# Substitutions in a nanobody directed at a staphylococcal AraC/XylS-type domain

The target was the AraC/XylS-type helix-turn-helix domain of an uncharacterized *Staphylococcus aureus* transcriptional regulator.

Target sequence: NQVCDYIELHFHEDLSLSELSEYVGWSESHLSKKFAESLGVGFQHFLNTTRIEHAKLDLTYTDEMITDIALQNGFSSAASFARTFKHITHQTPKQYRGD

Starting nanobody, numbered sequentially along the chain: QVQLVESGGGLVQAGDSLRLSCAASGRTLNIVADGWFRQALGKEREFVAVIRWRGGSTYYTDSVKGRFTISRDNAKNTVYLQMNSLKPEDTAVYYCARAAEPPPGRAGVEKSFDYWGQGTQVTVSS

The predicted pose of the binder on its target:
């Protein structure tokens, strides 16, 4: 839960596995093992899923521009965001919002 | 099944504060968000506030931003709506609700909430 809590506070930043490992006081290999055992996925997949889950709320509850939503949720570009969003949700951000 | 009971409503004057509580009982499996909605007389029910269980992100309808705060006490299985600087326009029946799935988009927000309380009346006089 320390790991999940930290990710929920920092998903919008350029968060790395090494940074997370320093925070929790675990080696990277131990942290990776905990991800596989407890969550069934790798760190980057979990981070992307977290970012997309927050983006869904932004798309639903605000009128913010899609490009702004991408950046505030930690994606380096709108293009990267759109690809990841579609991969995970099977819709474009615009389709999800209903515009 | 989850059962939700609102409390804390009443008659107040403009500028006053009220705190609504929503006590939940029953199983809490697969809940992703708690929300508050309101329905003024003769109007459709509208979204007021939502709090995501994981991470605690909050969102508000524009007319209440800066005045209302949604919060959750996980240990007590209770969600709150702190309502400050109340206006007559805030007069409505307030409902708490719980969602088991994220909304499929804007049009589906209310329908994504599976569990609803009975409502509590808030009346703000001028």
């Amino acid at each position: 839960n320390q790991v999940c809590d930290y990710i929920e506070l920092h998903f919008h930043e350029d968060l790395s596995l090494s940074e997370l490992s320093e925070y929790v006081g675990w080696s990277e290999s131990h942290l990776s093992k905990k991800f596989a055992e407890s969550l069934g996925v790798g760190f980057q997949h979990f981070l992307n899923t977290t970012r997309i889950e927050h983006a869904k709320l932004d798309l639903t509850y605000t009128d913010e521009m899609i490009t702004d939503i991408a950046l505030q949720n930690g994606f380096s570009s709108a293009a990267s965001f759109a690809r990841t969003f579609k991969h995970i949700t099977h819709q474009t951000p615009k389709q999800y919002r209903g515009d | 099944q989850v059962q939700l009971v609102e409390s804390g409503g009443g008659l107040v004057q403009a500028g006053d504060s009220l705190r609504l509580s929503c006590a939940a009982s029953g199983r809490t499996l697969n809940i992703v968000a708690d929300g508050w909605f309101r329905q003024a007389l003769g109007k459709e029910r509208e979204f007021v506030a939502v709090i995501r269980w994981r991470g605690g992100s909050t969102y508000y309808t524009d007319s209440v931003k800066g005045r209302f705060t949604i919060s959750r006490d996980n240990a007590k299985n209770t969600v709150y709506l702190q309502m400050n600087s109340l206006k007559p326009e805030d007069t409505a029946v307030y409902y708490c609700a719980r969602a088991a799935e994220p909304p499929p988009g804007r049009a589906g927000v209310e329908k994504s909430f599976d569990y609803w309380g009975q409502g509590t009346q808030v009346t703000v006089s001028s």

Every structure and binding outcome here was computed, and none was measured.

## Mutant 1: p.Gly55Lys and p.Tyr59Leu

With these two CDR2 substitutions, computed binding went down relative to the starting design, and no reliable pose emerged. Binder Gly55 had only grazed target Glu8, but Tyr59 had packed against target Leu57, Asp58, Tyr61 and Thr62 and hydrogen-bonded to Asp58. Leucine lacks both the ring and the hydroxyl, a plausible cost, although Lys55 may have contributed.

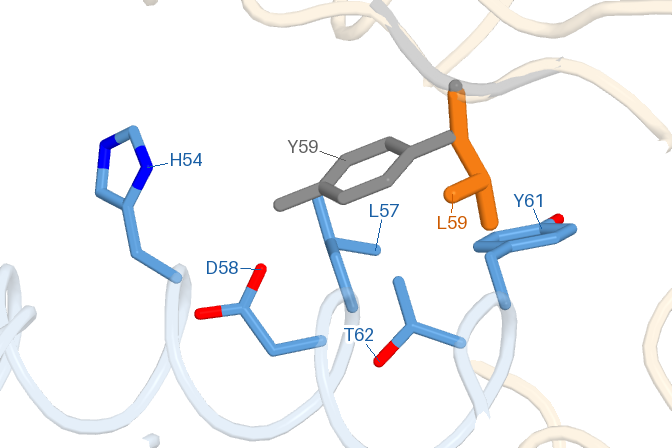
The p.Tyr59Leu substitution is overlaid on the earlier pose, with the old side chain gray, the new one orange, and target His54, Leu57, Asp58, Tyr61 and Thr62 blue. In every panel, a dashed line is a polar contact in that particular model; the text goes by what most predictions agree on, which may be fewer bonds.

## Mutant 2: p.Arg54Tyr

The predicted effect of p.Arg54Tyr was negative. In CDR2, arginine had lain against target Glu8 and formed a salt bridge with it. A rigid, neutral ring cannot pair charges and may have suited this acidic spot poorly, but the mutant's pose was too uncertain to tell.

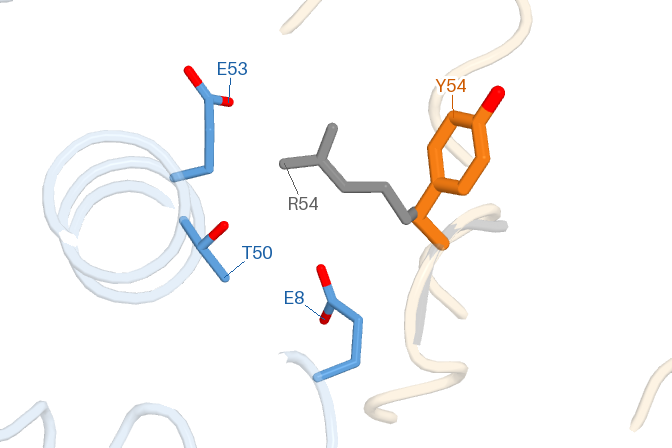
The p.Arg54Tyr substitution is overlaid on the earlier pose near target Glu8, Thr50 and Glu53.

## Mutant 3: p.Tyr59Leu and p.Arg106Thr

This pair brought a predicted loss, again without a dependable pose. In CDR3, Arg106 had hydrogen-bonded to the backbone of target Leu59 and Thr62, packed against Thr60 and Arg97, and formed a salt bridge with Asp63. Threonine is short and uncharged, but with binder Tyr59 also gone, neither substitution could be singled out.

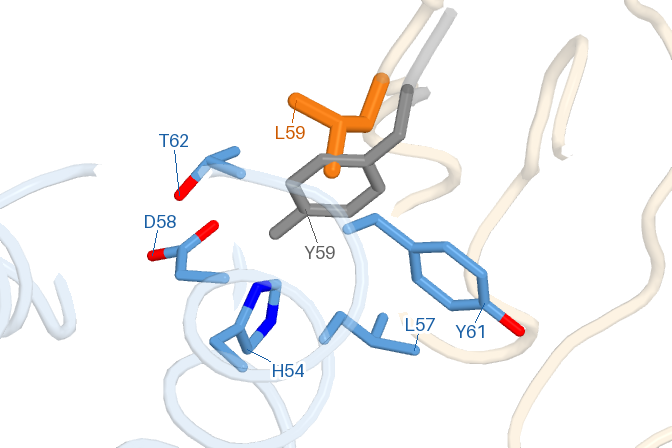
The p.Tyr59Leu substitution appears beside target His54, Leu57, Asp58, Tyr61 and Thr62.

## Mutant 4: p.Ser57Lys

Computed binding went up sharply with p.Ser57Lys. In CDR2, serine had hydrogen-bonded to target His54, whereas lysine formed a salt bridge with target Asp58. Its length and positive charge probably let it exploit a carboxylate that serine had left unused. This mutant became the running best.

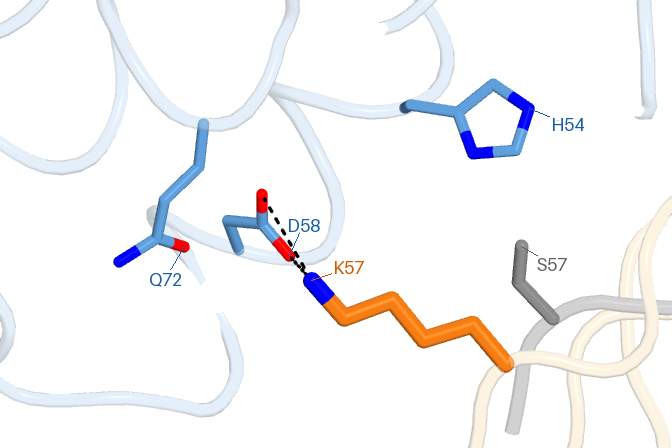
The p.Ser57Lys substitution appears with target His54, Asp58 and Gln72.

## Mutant 5: p.Ala33Ile and p.Ala100Leu

Added to Lys57, these substitutions were computed to be favorable, and both were carried into the new running best. Neither alanine had touched the target consistently. Ile33 in CDR1 now packed against target Leu57, and binder Pro102 gained contact with target Lys56, while Leu100 in CDR3 made no lasting contact. Burial of the target leucine was a plausible explanation, but an indirect effect of Leu100 on its loop could not be excluded.

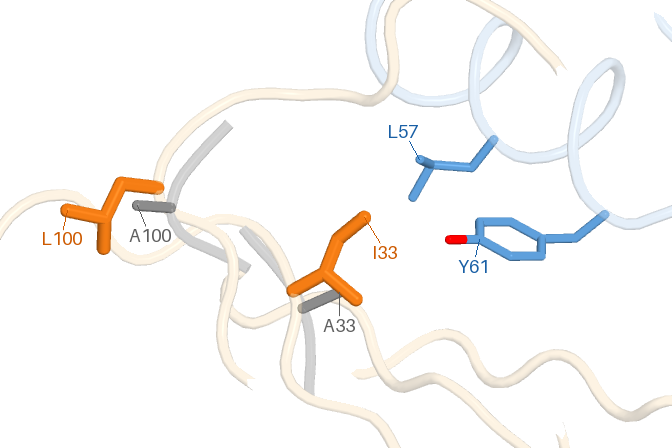
The p.Ala33Ile and p.Ala100Leu substitutions are shown with target Leu57 and Tyr61.

## Mutant 6: p.Val32Phe

The predicted effect of p.Val32Phe was neutral, so it was not kept. The CDR1 valine had made no stable contact, while phenylalanine reached target Glu53 and Leu57. Additional contact therefore did not guarantee a predicted gain.

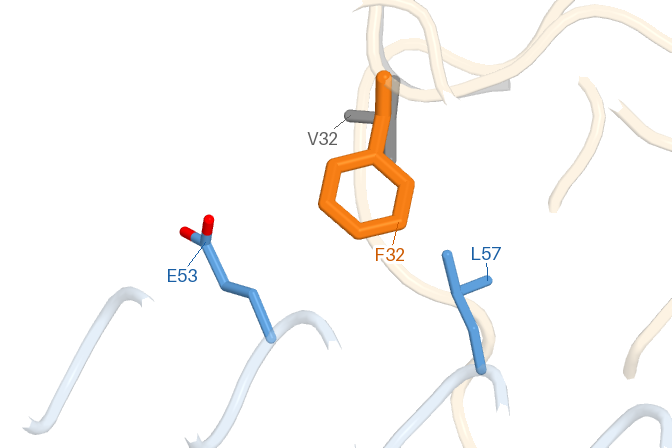
The p.Val32Phe substitution appears beside target Glu53 and Leu57.

## Mutant 7: p.Leu29Phe

Computed binding stayed about level with p.Leu29Phe, and the running best stood. Neither side chain at this CDR1 position engaged the target steadily, which probably explained the indifference.

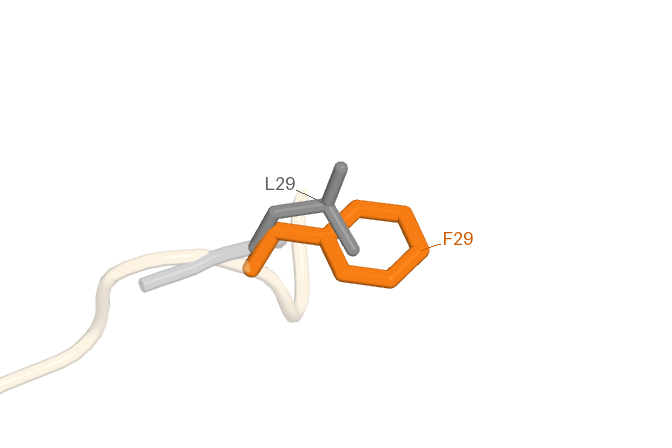
The p.Leu29Phe substitution is shown with no target residue near enough to draw.

## Mutant 8: p.Arg54Lys

By the score, p.Arg54Lys was about equal to the running best and did not replace it. Binder Arg54 by now only packed against target Glu8, without its original salt bridge, and lysine did likewise. Either long, positive side chain apparently suited this acidic neighborhood.

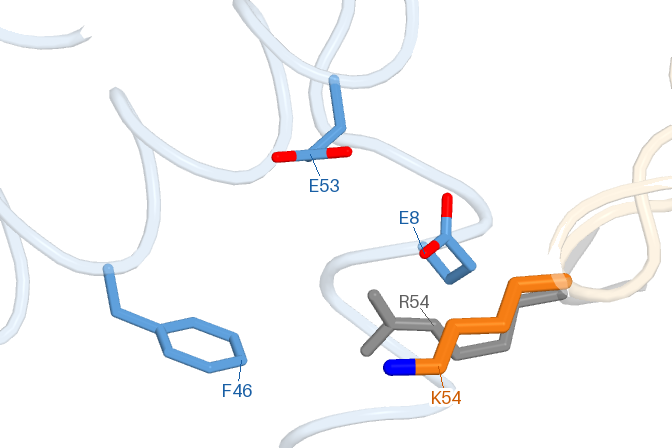
The p.Arg54Lys substitution appears with target Glu8, Phe46 and Glu53.

## Mutant 9: p.Arg54Ser and p.Ala107Gly

Together these were computed to be unfavorable. Serine still touched target Glu8, but binder Arg52 lost a salt bridge to target Glu53 that it made in the running best. Position 107 in CDR3 had no regular contact before or after. A preference for positive charge at binder position 54 would fit the tyrosine, lysine and serine results, although glycine might also have loosened CDR3.

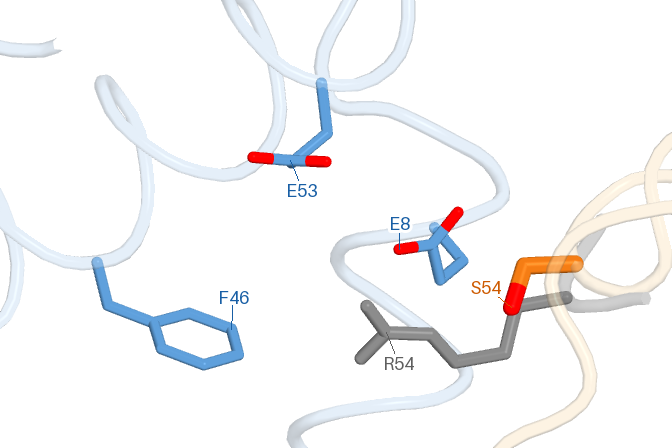
The p.Arg54Ser substitution appears with target Glu8, Phe46 and Glu53.

## Mutant 10: p.Arg52Gly and p.Ala107Gly

A large predicted loss followed these substitutions. Arg52 in CDR2 had formed salt bridges with target Glu8 and Glu53 while packing against His54 and Leu57. Glycine merely brushed target Leu57, and binder Pro103 lost its contact with that residue. Gly107 again stayed clear of the target, so the missing arginine was the likelier cause, though it was not tested alone.

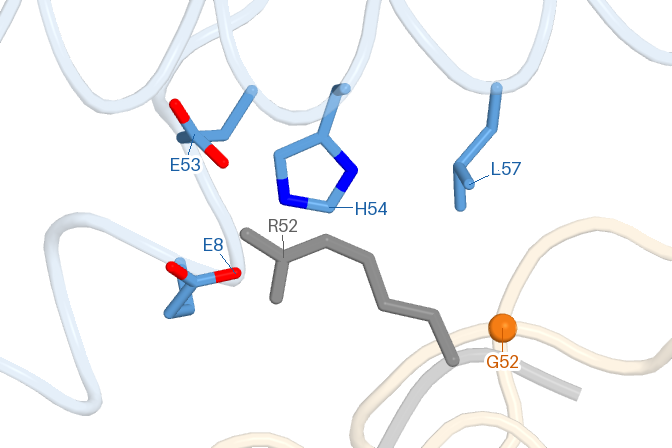
The p.Arg52Gly substitution is shown with target Glu8, Glu53, His54 and Leu57.

## Mutant 11: p.Pro103Met

This CDR3 mutant was inferior to the running best by the score. Methionine retained the backbone hydrogen bond to target Tyr96 but lost proline's packing against target Leu57 and Thr60. Binder Pro102 also left target Lys56. The compact proline ring probably fitted this surface and steadied the loop better than a flexible chain.

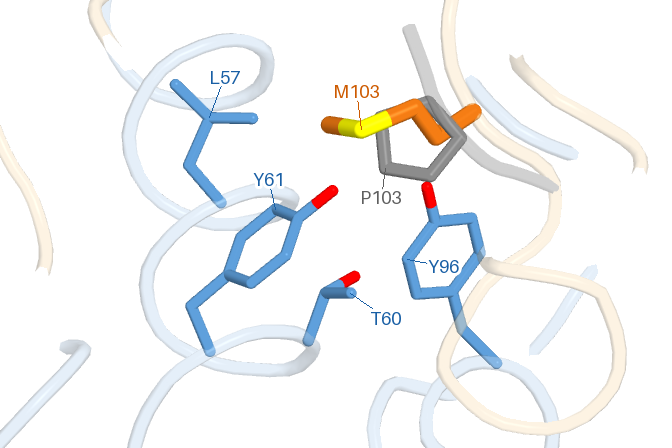
The p.Pro103Met substitution appears with target Leu57, Thr60, Tyr61 and Tyr96.

## Mutant 12: p.Pro104Lys

Neither a predicted gain nor a loss came from p.Pro104Lys, which was not retained. Both residues only skimmed target Tyr96 from CDR3. The contact between binder Pro102 and target Lys56 vanished here too, suggesting that it mattered little.

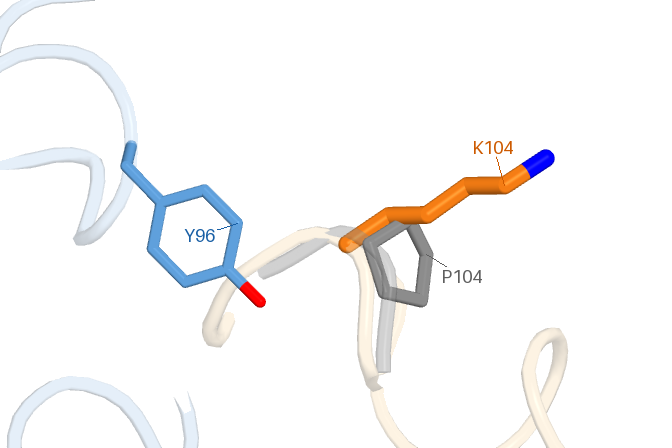
The p.Pro104Lys substitution appears beside target Tyr96.

## Mutant 13: p.Ile33Ala and p.Arg52Met

Computed binding went down with this pair. Alanine gave up the packing of Ile33 against target Leu57. Methionine touched target Leu57 and Tyr61 but could not reproduce arginine's salt bridges to Glu8 and Glu53. Binder Arg54, Pro102 and Pro103 also lost contact with target Glu8, Lys56 and Leu57, respectively. Hydrophobic bulk seemed an incomplete replacement for the charge, although the reversion at position 33 confounded that reading.

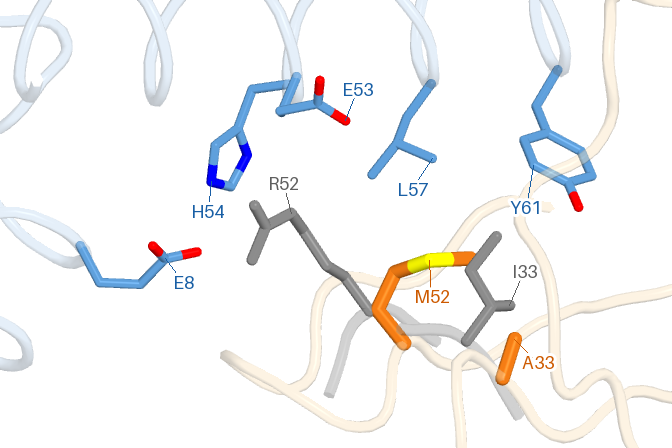
The p.Arg52Met and p.Ile33Ala substitutions are shown with target Glu8, Glu53, His54, Leu57 and Tyr61.

## Mutant 14: p.Arg106Lys and p.Val109Thr

These CDR3 substitutions left computed binding essentially unchanged and were not adopted. Lysine preserved arginine's salt bridge to target Asp63, its packing against Thr60 and Arg97, and its hydrogen bonds to the Thr60 and Thr62 backbone. It lost the bond to target Leu59 but gained one between its own backbone and that of Arg97. Threonine, like valine, rested against target Tyr61, which binder Pro103 now also touched. Conserving charge at one position and shape at the other apparently sufficed.

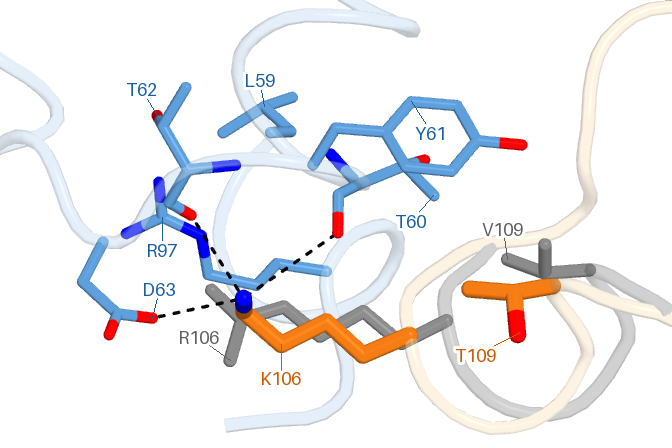
The p.Arg106Lys and p.Val109Thr substitutions appear with target Leu59, Thr60, Tyr61, Thr62, Asp63 and Arg97.

## Mutant 15: p.Val50Leu

For p.Val50Leu in CDR2, the predicted effect was negative. Both side chains packed against target Tyr61, and binder Pro103 gained contact with that ring, so the contacts did not explain the result. The larger leucine may have fitted less comfortably.

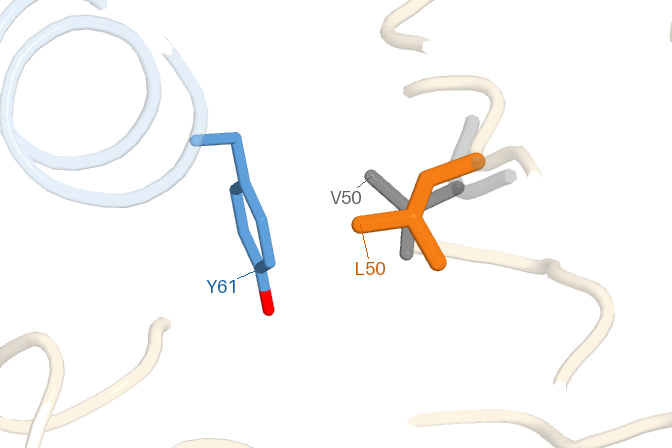
The p.Val50Leu substitution appears beside target Tyr61.

## Mutant 16: p.Val50Ala and p.Arg106Gly

This combination produced a predicted loss. Alanine hardly reached target Tyr61, although binder Phe113 now packed there. Glycine surrendered arginine's network, including the salt bridge to target Asp63, and made only a backbone hydrogen bond with target Tyr96. Binder Pro102 again left target Lys56. Either truncation could have been responsible.

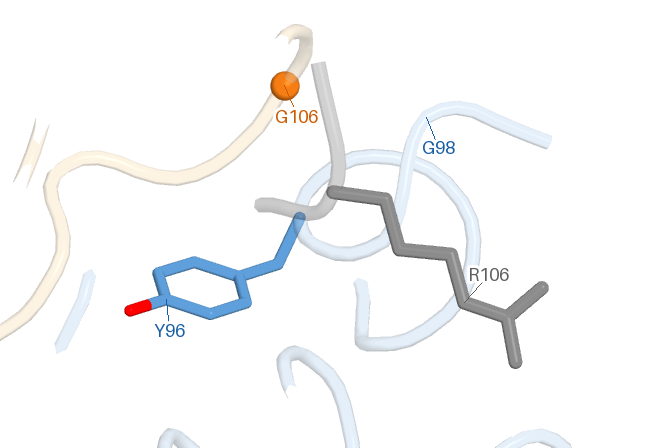
The p.Arg106Gly substitution is shown near target Tyr96 and Gly98, with the old binder overlaid on the new pose.

## Mutant 17: p.Pro104Gly

Computed binding scarcely moved with p.Pro104Gly, and the running best stood. Glycine, like proline, only grazed target Tyr96. Binder Arg106 gained a backbone hydrogen bond with target Arg97, while Pro102 lost contact with target Lys56. As with lysine, this position seemed to ask little of its side chain.

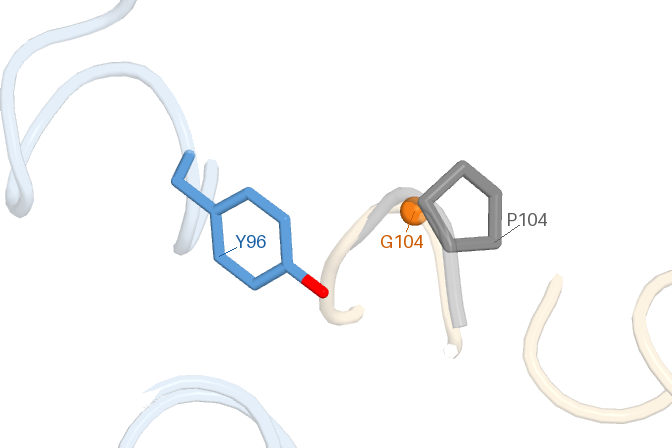
The p.Pro104Gly substitution appears beside target Tyr96.

## The resulting design and the target's preferences

The best design overall was mutant 5, carrying p.Ala33Ile, p.Ser57Lys and p.Ala100Leu. Its predicted gain over the start was large, and its interface was modelled with moderate confidence.

Final sequence: QVQLVESGGGLVQAGDSLRLSCAASGRTLNIVIDGWFRQALGKEREFVAVIRWRGGKTYYTDSVKGRFTISRDNAKNTVYLQMNSLKPEDTAVYYCARALEPPPGRAGVEKSFDYWGQGTQVTVSS

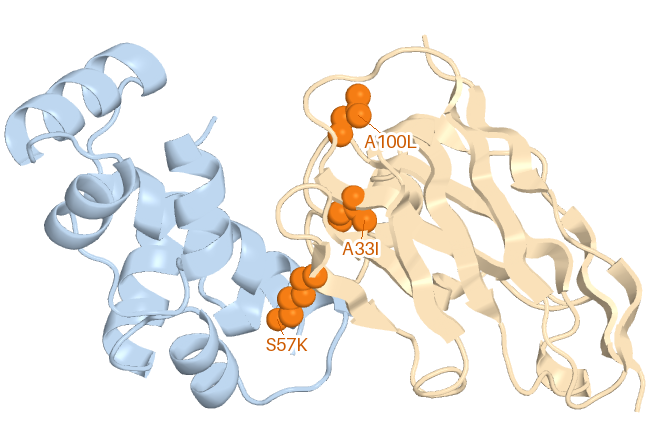
The whole final complex shows the target in pale blue, the binder in pale orange and the substituted side chains as orange spheres.

The predictions favored long, positive binder side chains facing the target's acidic residues: Lys57 at Asp58, Arg52 at Glu8 and Glu53, arginine or lysine at position 54 near Glu8, and either at position 106 for Asp63 and the adjoining backbone. The clearest single predicted gain came from Lys57.

Around target Leu57, Thr60 and Tyr61, they favored closely fitted packing from binder Ile33, Val50, Tyr59 and Pro103, with Tyr59 also hydrogen-bonding to target Asp58. Binder Phe47 and Val109 completed the contact with target Tyr61, and threonine was tolerated at 109. The evidence for Ile33, Tyr59, Arg52 and position 106 came only from paired substitutions.

Binder positions 29, 32 and 104 accepted the replacements tried without predicted benefit. The predictions argued against removing the positive charges, resizing Val50, or exchanging the rings of Tyr59 and Pro103 for flexible hydrophobic chains.